Client: How does an antibody grip a surface where acidic and basic side chains crowd together, with only scattered hydrophobic patches? My target is a multi-ubiquitin domain-containing protein from Hyphomicrobiales, possibly just one domain of it.

Target sequence: MANPNADTVEIFVNTQPHHVSKGEISHADLVKIAYGVVGEEVRGYSVTYERGPNPDKPDDVLPFGGSIKVKKDMRFDVFPTGRS

Starting Fv: VH: QVQLQESGPGLVKPSETLSLTCTVSGGSMKGYKWSWIRQPPGKGLEWIGYINYKGIAQYNPSLKSRVTISVDTAKNQFSLNLNSVTAADTAVYYCARSARILVDPDDYFRTMDVWGQGTPVTVSS VL: DIVMTQSPLSLPVTPGEPASMSCRSSQSLQLSDGYNLLDWYLQKPGQSPQLLIYLASYRASGVSDRFSGSGSGTNFTLKISRVEAEDVGVYYCMQDYRRPYTFGPGTKVDIK

A model of the two together, with the target as the first chain:
Amino acid sequence: MANPNADTVEIFVNTQPHHVSKGEISHADLVKIAYGVVGEEVRGYSVTYERGPNPDKPDDVLPFGGSIKVKKDMRFDVFPTGRS
Amino acid sequence: QVQLQESGPGLVKPSETLSLTCTVSGGSMKGYKWSWIRQPPGKGLEWIGYINYKGIAQYNPSLKSRVTISVDTAKNQFSLNLNSVTAADTAVYYCARSARILVDPDDYFRTMDVWGQGTPVTVSS
Amino acid sequence: DIVMTQSPLSLPVTPGEPASMSCRSSQSLQLSDGYNLLDWYLQKPGQSPQLLIYLASYRASGVSDRFSGSGSGTNFTLKISRVEAEDVGVYYCMQDYRRPYTFGPGTKVDIK
């Protein structure tokens, strides 16, 4: 009867849907979701988001070491730093 | 109120770079996405990409290797550079503003509510 | 990429009569909260596109109530209750559910 994902929300990472826990998601979490990379190497990735929870900054950068409250249908883009 | 106007050369030689500028008048660039869309002669519309006032951009993957969108908030302008053009890049190029829709306070959507008049670009020897 | 199709591609109309056109997407445009990320634009002859309908069914500011949008998931309809001469042009649907954002090929509305 209960939805097994009742404590999760759907977000998009590099256009792909993912179900993540409600609450905060970190830069490191998103790099892991997108590329499977963990540890010091996550510093080499940039994260941007759209449809964020702050109406003054709905589309912005999520910096290394940062976290943001997850809002359903947020769009995250994760890519290596220095891409031209 | 808010008005967008494309400018740039109407003729570009193959292999060169197409450069266009959109000037925004009657409003601030903050809080919006600023888009480029093109329409080849007699054909439909193609989304090229968008940028916000902080310079965060997203591009159509079909053009990503050749396209750059940039913003100059001091001039209230954003620009399109498309490298290595061919005849397939001949089109009318539009700039547009994507504004937030406040249908539900918990949701955040955007739609292209203001468009420039478009500028034709021909790629020809 | 999400492929958008429209039918008919050409729609001859008589002023005063209703008109209807459809838009289909290759995958659902519906978010988990039920909103459908489908917009309709009208491009009148010699003009740039203008927004008519957003989120499948909401009319943009200043758009006549003769226009209505409906549908969900993969199947969407735009209706004109009584066609007027100023309604001539090409009607495009567009999705912004997933990048790249894509348009349908358009339905060209002409007076018979």
């Amino acid at each position: 009867m209960a939805n097994p994902n009742a404590d999760t929300v759907e977000i998009f990472v590099n256009t792909q849907p993912h179900h993540v826990s409600k609450g905060e998601i970190s830069h490191a979490d998103l790099v892991k979701i997108a590329y499977g990379v963990v540890g010091e190497e996550v510093r080499g990735y940039s994260v941007t988001y759209e449809r964020g929870p702050n109406p003054d900054k709905p589309d912005d950068v999520l910096p290394f070491g940062g976290s943001i409250k997850v809002k359903k249908d947020m769009r995250f883009d994760v890519f290596p730093t220095g891409r031209s | 109120q808010v008005q967008l106007q494309e400018s740039g050369p109407g003729l570009v030689k193959p292999s060169e770079t197409l450069s266009l500028t959109c000037t925004v008048s009657g409003g601030s660039m903050k809080g919006y996405k600023w888009s480029w869309i093109r329409q080849p002669p007699g054909k439909g519309l193609e989304w090229i990409g968008y940028i916000n006032y902080k310079g965060i951009a997203q591009y159509n993957p079909s053009l990503k290797s050749r396209v750059t969108i940039s913003v100059d908030t001091a001039k209230n302008q954003f620009s399109l550079n498309l490298n290595s053009v061919t005849a397939a890049d001949t089109a009318v190029y539009y700039c547009a503003r994507s504004a937030r829709i406040l249908v539900d306070p918990d949701d955040y959507f955007r739609t292209m509510d203001v468009w420039g008049q478009g500028t034709p670009v021909t790629v020809s020897s | 990429d999400i492929v958008m199709t429209q039918s008919p591609l050409s729609l001859p109309v008589t002023p005063g009569e209703p008109a209807s056109m459809s838009c289909r997407s290759s995958q659902s445009l519906q978010l988990s909260d039920g909103y459908n990320l489908l917009d309709w634009y009208l491009q009148k002859p010699g003009q740039s596109p203008q927004l008519l309908i957003y989120l499948a069914s909401y009319r943009a500011s200043g758009v006549s109530d003769r226009f209505s949008g409906s549908g969900s998931g993969t199947n969407f309809t735009l209706k004109i209750s009584r066609v007027e001469a100023e309604d001539v042009g090409v009607y495009y649907c567009m999705q912004d559910y997933r990048r790249p954002y894509t348009f349908g090929p358009g339905t060209k509305v002409d007076i018979k």

Consultant: It has to balance charge pairing, hydrogen bonding and shape, since a group that attracts one residue may repel its neighbour. Every structure and outcome here is a computed prediction, untested by experiment. H: and L: mark the heavy and light chains, each numbered sequentially, and target residues have no prefix.

Client: What does H:Q58F do? The glutamine hydrogen-bonds to D77.

Consultant: Predicted affinity is lower, and no reliable binding arrangement emerges. Phenylalanine cannot donate that bond, which may be why. The starting design stays.

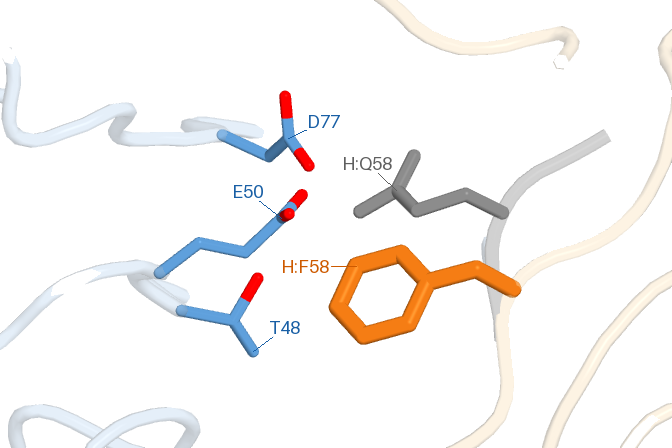
H:Q58F near T48, E50 and D77, with the old side chain gray, the new one orange and target residues blue. These views use one predicted model apiece and draw its polar contacts as dashes; a bond that most other predictions lack is treated as absent in the text.

Client: And H:Y108W+L:R99G? The tyrosine lies against R51 and P58. The arginine pairs with E50 and D77 but sits near positive R75.

Consultant: The modelled interface improves greatly, making this the best design so far. The antibody shifts: tryptophan covers E50, P58 and D59, its backbone bonding to R51, while the glycine backbone bonds to T15 and Q16. H:K33 and H:Y50 now engage D77, though H:K54 loses D60. Removing arginine may relieve repulsion and allow a closer approach, but neither edit is isolated.

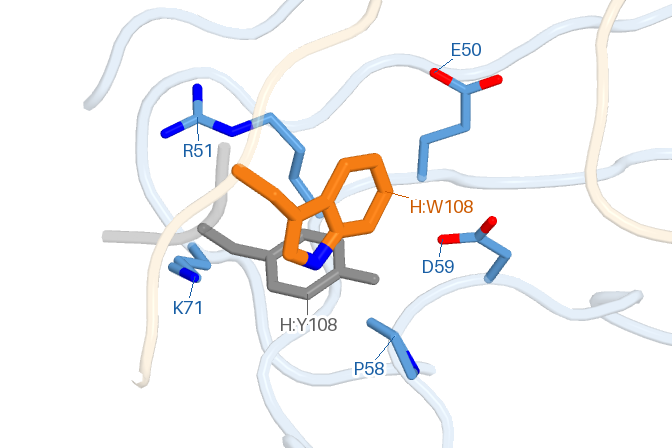
H:Y108W with E50, R51, P58, D59 and K71.

Client: From there, L:D33H? In CDR-L1, the aspartate forms a salt bridge with R51 but lies near negative D73.

Consultant: Computed binding goes down, so aspartate stays. Histidine touches K72 and bonds to D73, while the R51 bridge and the L:S32 bond to D73 disappear. Perhaps the ring fits this loop less well.

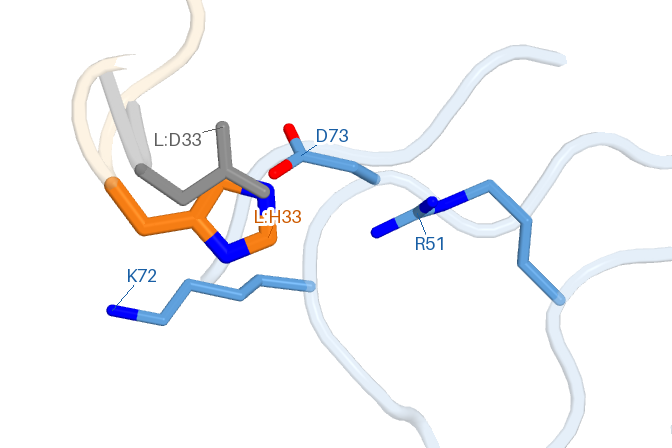
L:D33H beside R51, K72 and D73.

Client: What about L:D33E, lengthening that acid between R51 and D73?

Consultant: Predicted affinity is about the same, and the edit is not kept. Glutamate meets K72 and remains near D73. It too lacks the R51 bridge, so that loss alone seems unlikely to explain histidine's result.

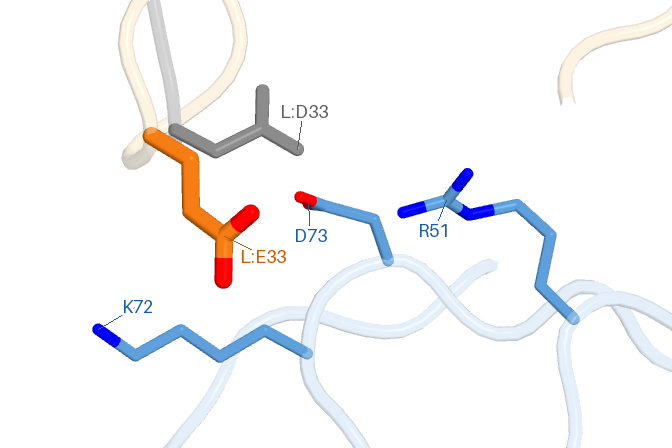
L:D33E beside R51, K72 and D73.

Client: Take H:D106N+L:G99Y. The aspartate only grazes P55 and K71; the glycine backbone bonds to T15 and Q16.

Consultant: The modelled interface deteriorates sharply, with no dependable placement. I suspect tyrosine crowds that close backbone approach, although the asparagine may contribute.

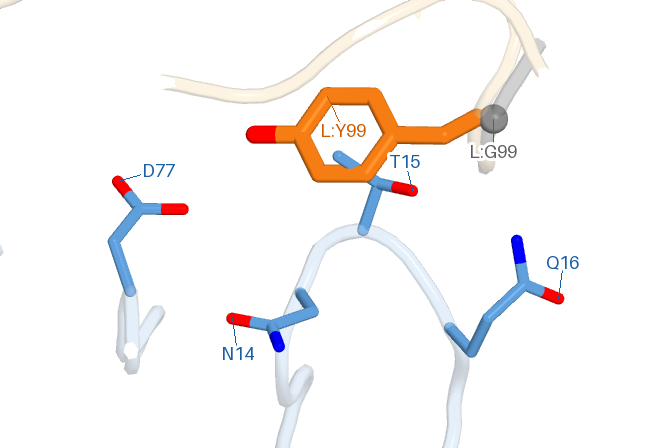
L:G99Y overlaid on the earlier pose, near N14, T15, Q16 and D77.

Client: How does H:N52E fare? This CDR-H2 asparagine hydrogen-bonds to T48.

Consultant: It gives lower predicted affinity. Glutamate finds no lasting partner, suggesting that the shorter, neutral amide suits the threonine better.

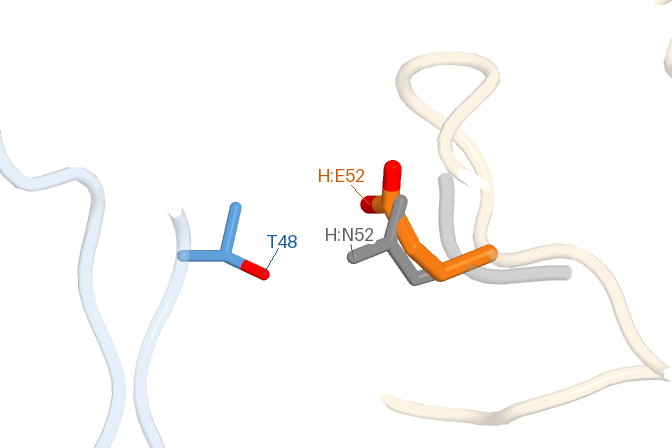
H:N52E beside T48.

Client: And H:F109E, where the CDR-H3 ring rests against R51?

Consultant: Computed binding goes down. Despite its opposite charge, glutamate makes no persistent contact, and H:R110 stops leaning on E50. R51 may be better served by a flat face here.

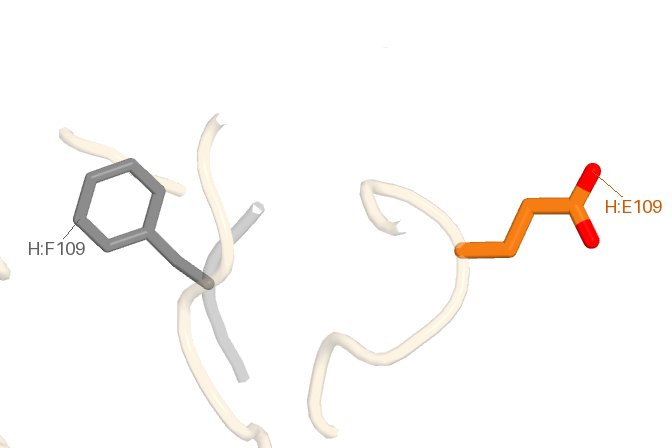
H:F109E, with the old binder overlaid on the new pose and no target residue close enough to draw.

Client: What happens with L:G99P alone, at the glycine bonded to T15 and Q16?

Consultant: Predicted affinity is far lower, and the pose becomes uncertain. Proline lacks a backbone NH and restricts the loop. Like tyrosine, it also adds bulk where there may be no room.

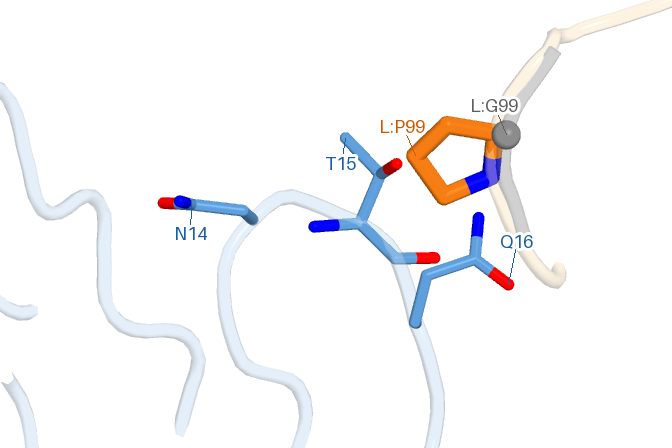
L:G99P overlaid on the earlier pose, near N14, T15 and Q16.

Client: Consider H:I56L. The isoleucine sits against S46, T48, D77 and F79.

Consultant: The modelled interface improves, and this becomes the best design so far. Leucine keeps those neighbours and adds V47. Branching farther from the backbone probably helps it settle onto these strands.

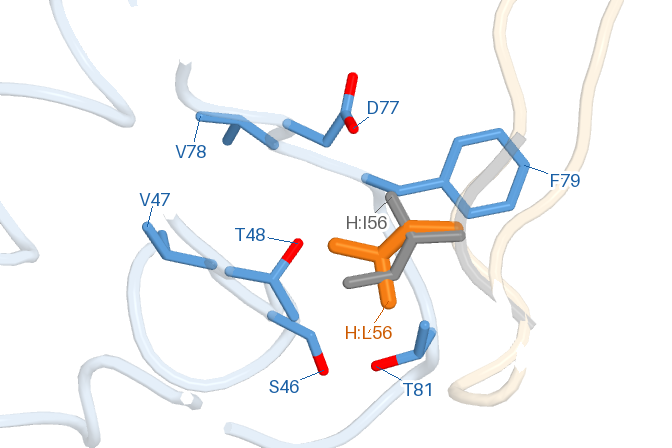
H:I56L among S46, V47, T48, D77, V78, F79 and T81.

Client: What of H:Y50F+H:R100Y? The tyrosine touches T15 and bonds to D77; the arginine pairs with D59.

Consultant: Computed binding goes down steeply. Phenylalanine only brushes D77, the new tyrosine bonds to E50, and H:R110 also loses its D59 bridge. Giving up a hydroxyl and a positive charge against these acids is the likely cost, though I cannot apportion it.

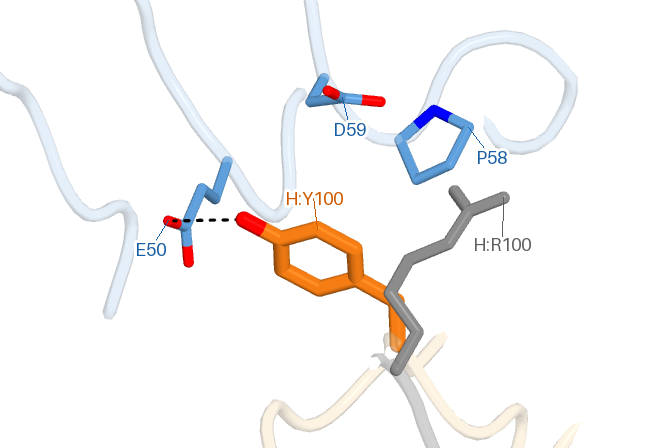
H:R100Y with E50, P58 and D59.

Client: Then H:Q58K+H:W108Y? Glutamine now bonds to N14 and D77, while tryptophan covers R51, P58 and D59.

Consultant: The modelled interface deteriorates badly, leaving no trustworthy pose. Lysine cannot both donate and accept hydrogen bonds as an amide does, but this pair cannot establish which edit is responsible.

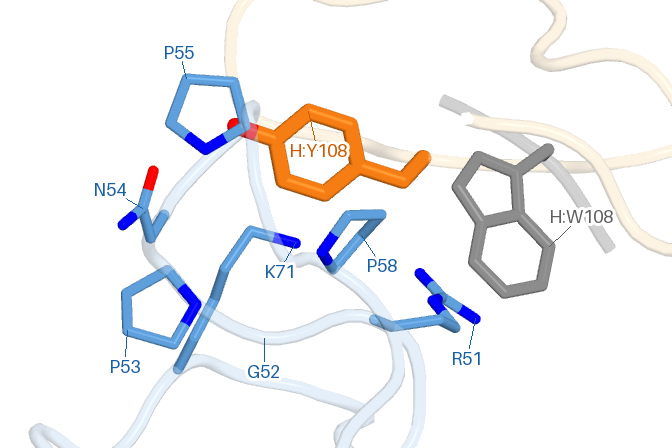
H:W108Y near R51, P55, P58 and K71.

Client: And H:A99S+H:W108Y? This CDR-H3 alanine has no regular target contact; the tryptophan still covers R51, P58 and D59.

Consultant: Predicted affinity is higher, so both enter the best design so far. Tyrosine keeps those contacts and adds a bond to the R51 backbone, while serine stays off the target. H:L56 gains V78, and the L:D33 backbone bonds to D73. Either edit could be helping, but tyrosine's compatibility casts suspicion on lysine in the previous candidate.

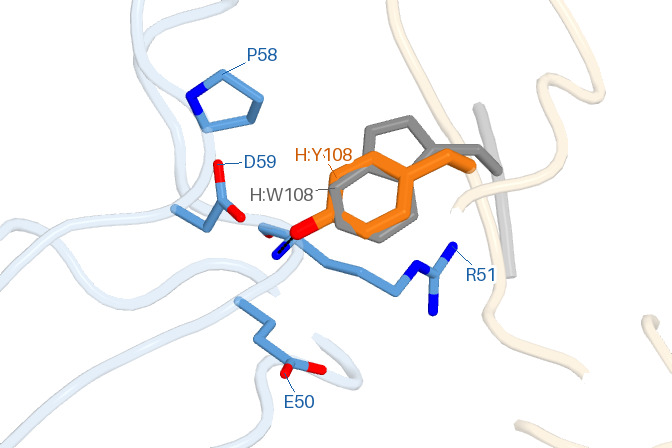
H:W108Y with E50, R51, P58 and D59.

Client: How about H:Q58K+H:D107S? The glutamine bonds to N14 and D77, and the aspartate pairs with R51.

Consultant: Computed binding goes down heavily, without a credible pose. Lysine is again a suspect, though serine also removes a charge partner for R51.

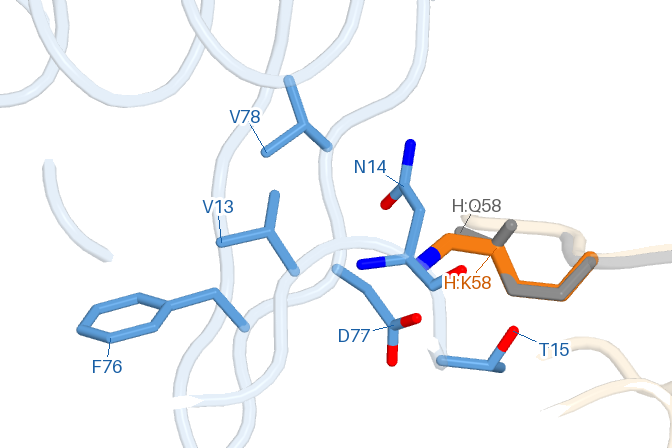
H:Q58K overlaid on the earlier pose, near N14, T15 and D77.

Client: And H:Y108N+L:G99Y? The tyrosine spans R51, P58 and D59; the glycine hugs T15 and Q16.

Consultant: Predicted affinity is much lower, and the antibody cannot be placed with confidence. Losing the ring and crowding the glycine site could each hurt.

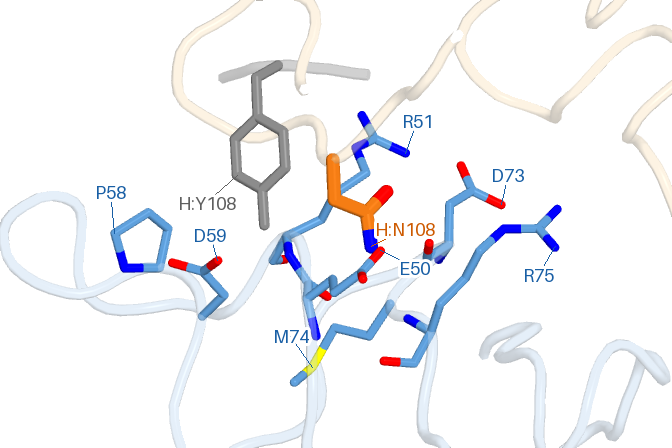
H:Y108N overlaid on the earlier pose, near E50, R51, P58 and D59.

Client: What does H:Y50K do, replacing the ring that touches T15 and bonds to D77?

Consultant: The modelled interface deteriorates severely. Lysine pairs with E50 instead, and the antibody shifts toward D60, breaking the H:K33 bridge to D77 and the H:N52 bond to T48. The new salt bridges apparently cannot repay the lost fit.

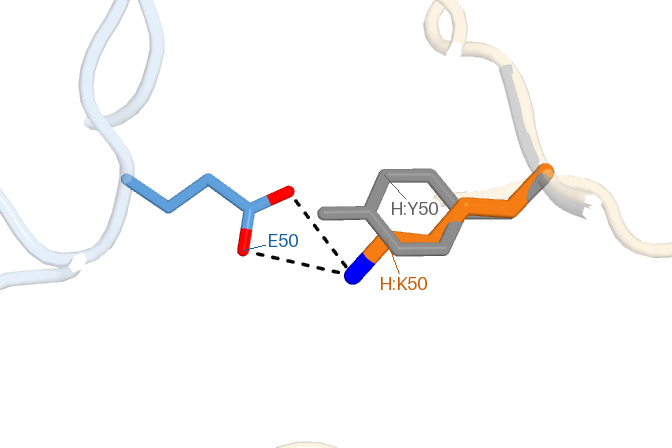
H:Y50K beside E50, with the old binder overlaid on the new pose.

Client: Consider H:L56I+H:Q58F. Leucine spreads over S46 to T48, D77 to F79 and T81; glutamine bonds to N14 and D77.

Consultant: Computed binding goes down a long way. Isoleucine retains only F79, and phenylalanine touches N14 and D77 without bonding. H:K33 and H:Y50 also lose D77. Earlier single edits suggest both changes contribute.

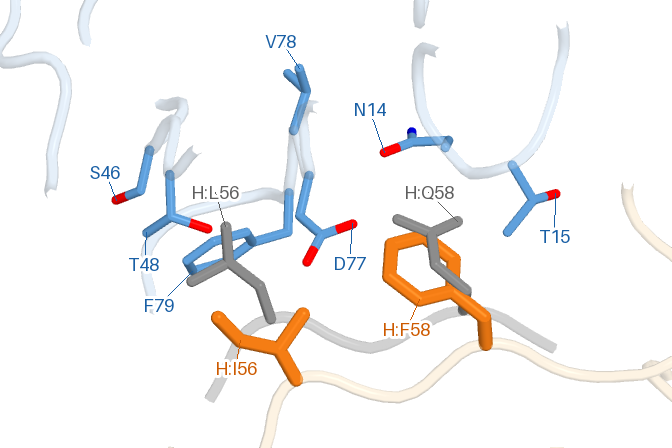
H:L56I+H:Q58F near N14, T15, S46, T48, D77 and F79.

Client: And H:Q58F+L:Y97L? Besides that glutamine's bonds to N14 and D77, the CDR-L3 tyrosine bonds to E10, rests on F12 and holds R75 through its backbone.

Consultant: Predicted affinity is far lower. Leucine keeps F12 and R75 but loses E10. Phenylalanine lies against N14, T15 and D77, and again H:K33 and H:Y50 release D77. That repetition suggests the ring disrupts a polar network, though leucine may add to the loss.

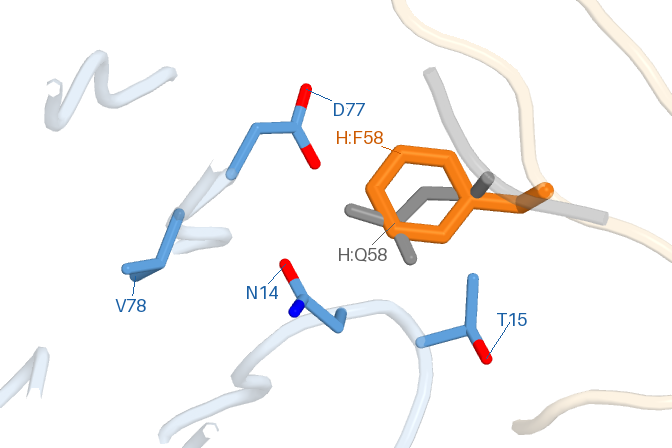
H:Q58F with N14, T15, D77 and V78.

Client: What about L:L31H+L:L37E? The first leucine contacts F12 and D73; the second just skims R75.

Consultant: The modelled interface deteriorates greatly. Histidine keeps its neighbours and bonds to D73, and glutamate pairs with R75, while H:L56 loses V78 and L:D33 its backbone bond to D73. The contacts hardly explain so large a drop; stripping water from the new polar groups may be costly.

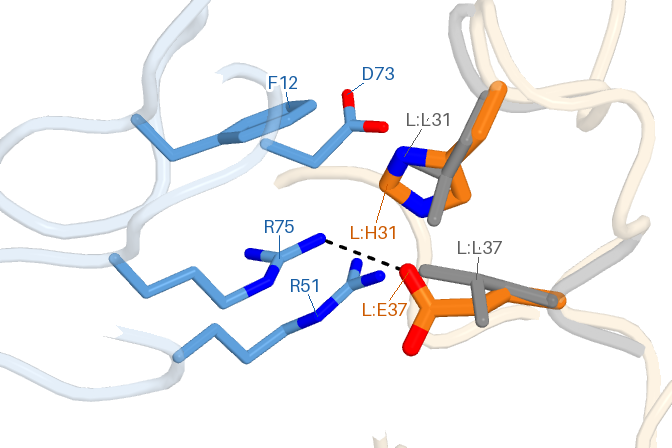
L:L31H+L:L37E with F12, R51, D73 and R75.

Client: Which design comes out best overall?

Consultant: The one carrying H:I56L+H:A99S+L:R99G, with H:Y108 back to its original tyrosine. Its modelled interface is confident, and its predicted affinity is far higher than at the start.

Final Fv: VH: QVQLQESGPGLVKPSETLSLTCTVSGGSMKGYKWSWIRQPPGKGLEWIGYINYKGLAQYNPSLKSRVTISVDTAKNQFSLNLNSVTAADTAVYYCARSSRILVDPDDYFRTMDVWGQGTPVTVSS VL: DIVMTQSPLSLPVTPGEPASMSCRSSQSLQLSDGYNLLDWYLQKPGQSPQLLIYLASYRASGVSDRFSGSGSGTNFTLKISRVEAEDVGVYYCMQDYRGPYTFGPGTKVDIK

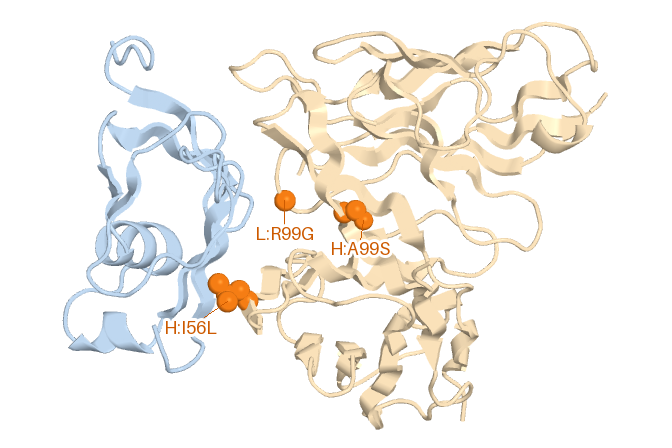
The whole final complex, with the target pale blue, the binder pale orange and side chains that differ from the start as orange spheres.

Client: So what does this target want?

Consultant: The predictions favor a polar network around D77, supplied by the H:Q58 amide, the H:Y50 hydroxyl and the H:K33 charge. Beside it, they favor leucine at H:56 across the strands and asparagine at H:52 against T48. At L:99 they favor glycine, whose backbone meets T15 and Q16.

Around R51, the preferred pattern has aromatic rings at H:108 and H:109, with H:D107 supplying an opposite charge and H:R100 and H:R110 answering D59. L:Y97 and L:L31 cover F12. Several of these residues are edited only in pairs or not at all, so their individual worth is less certain.

The predictions argue against bulk or proline at L:99, phenylalanine or probably lysine at H:58, and trading well-fitted neutral side chains for charges merely because an opposite charge lies nearby.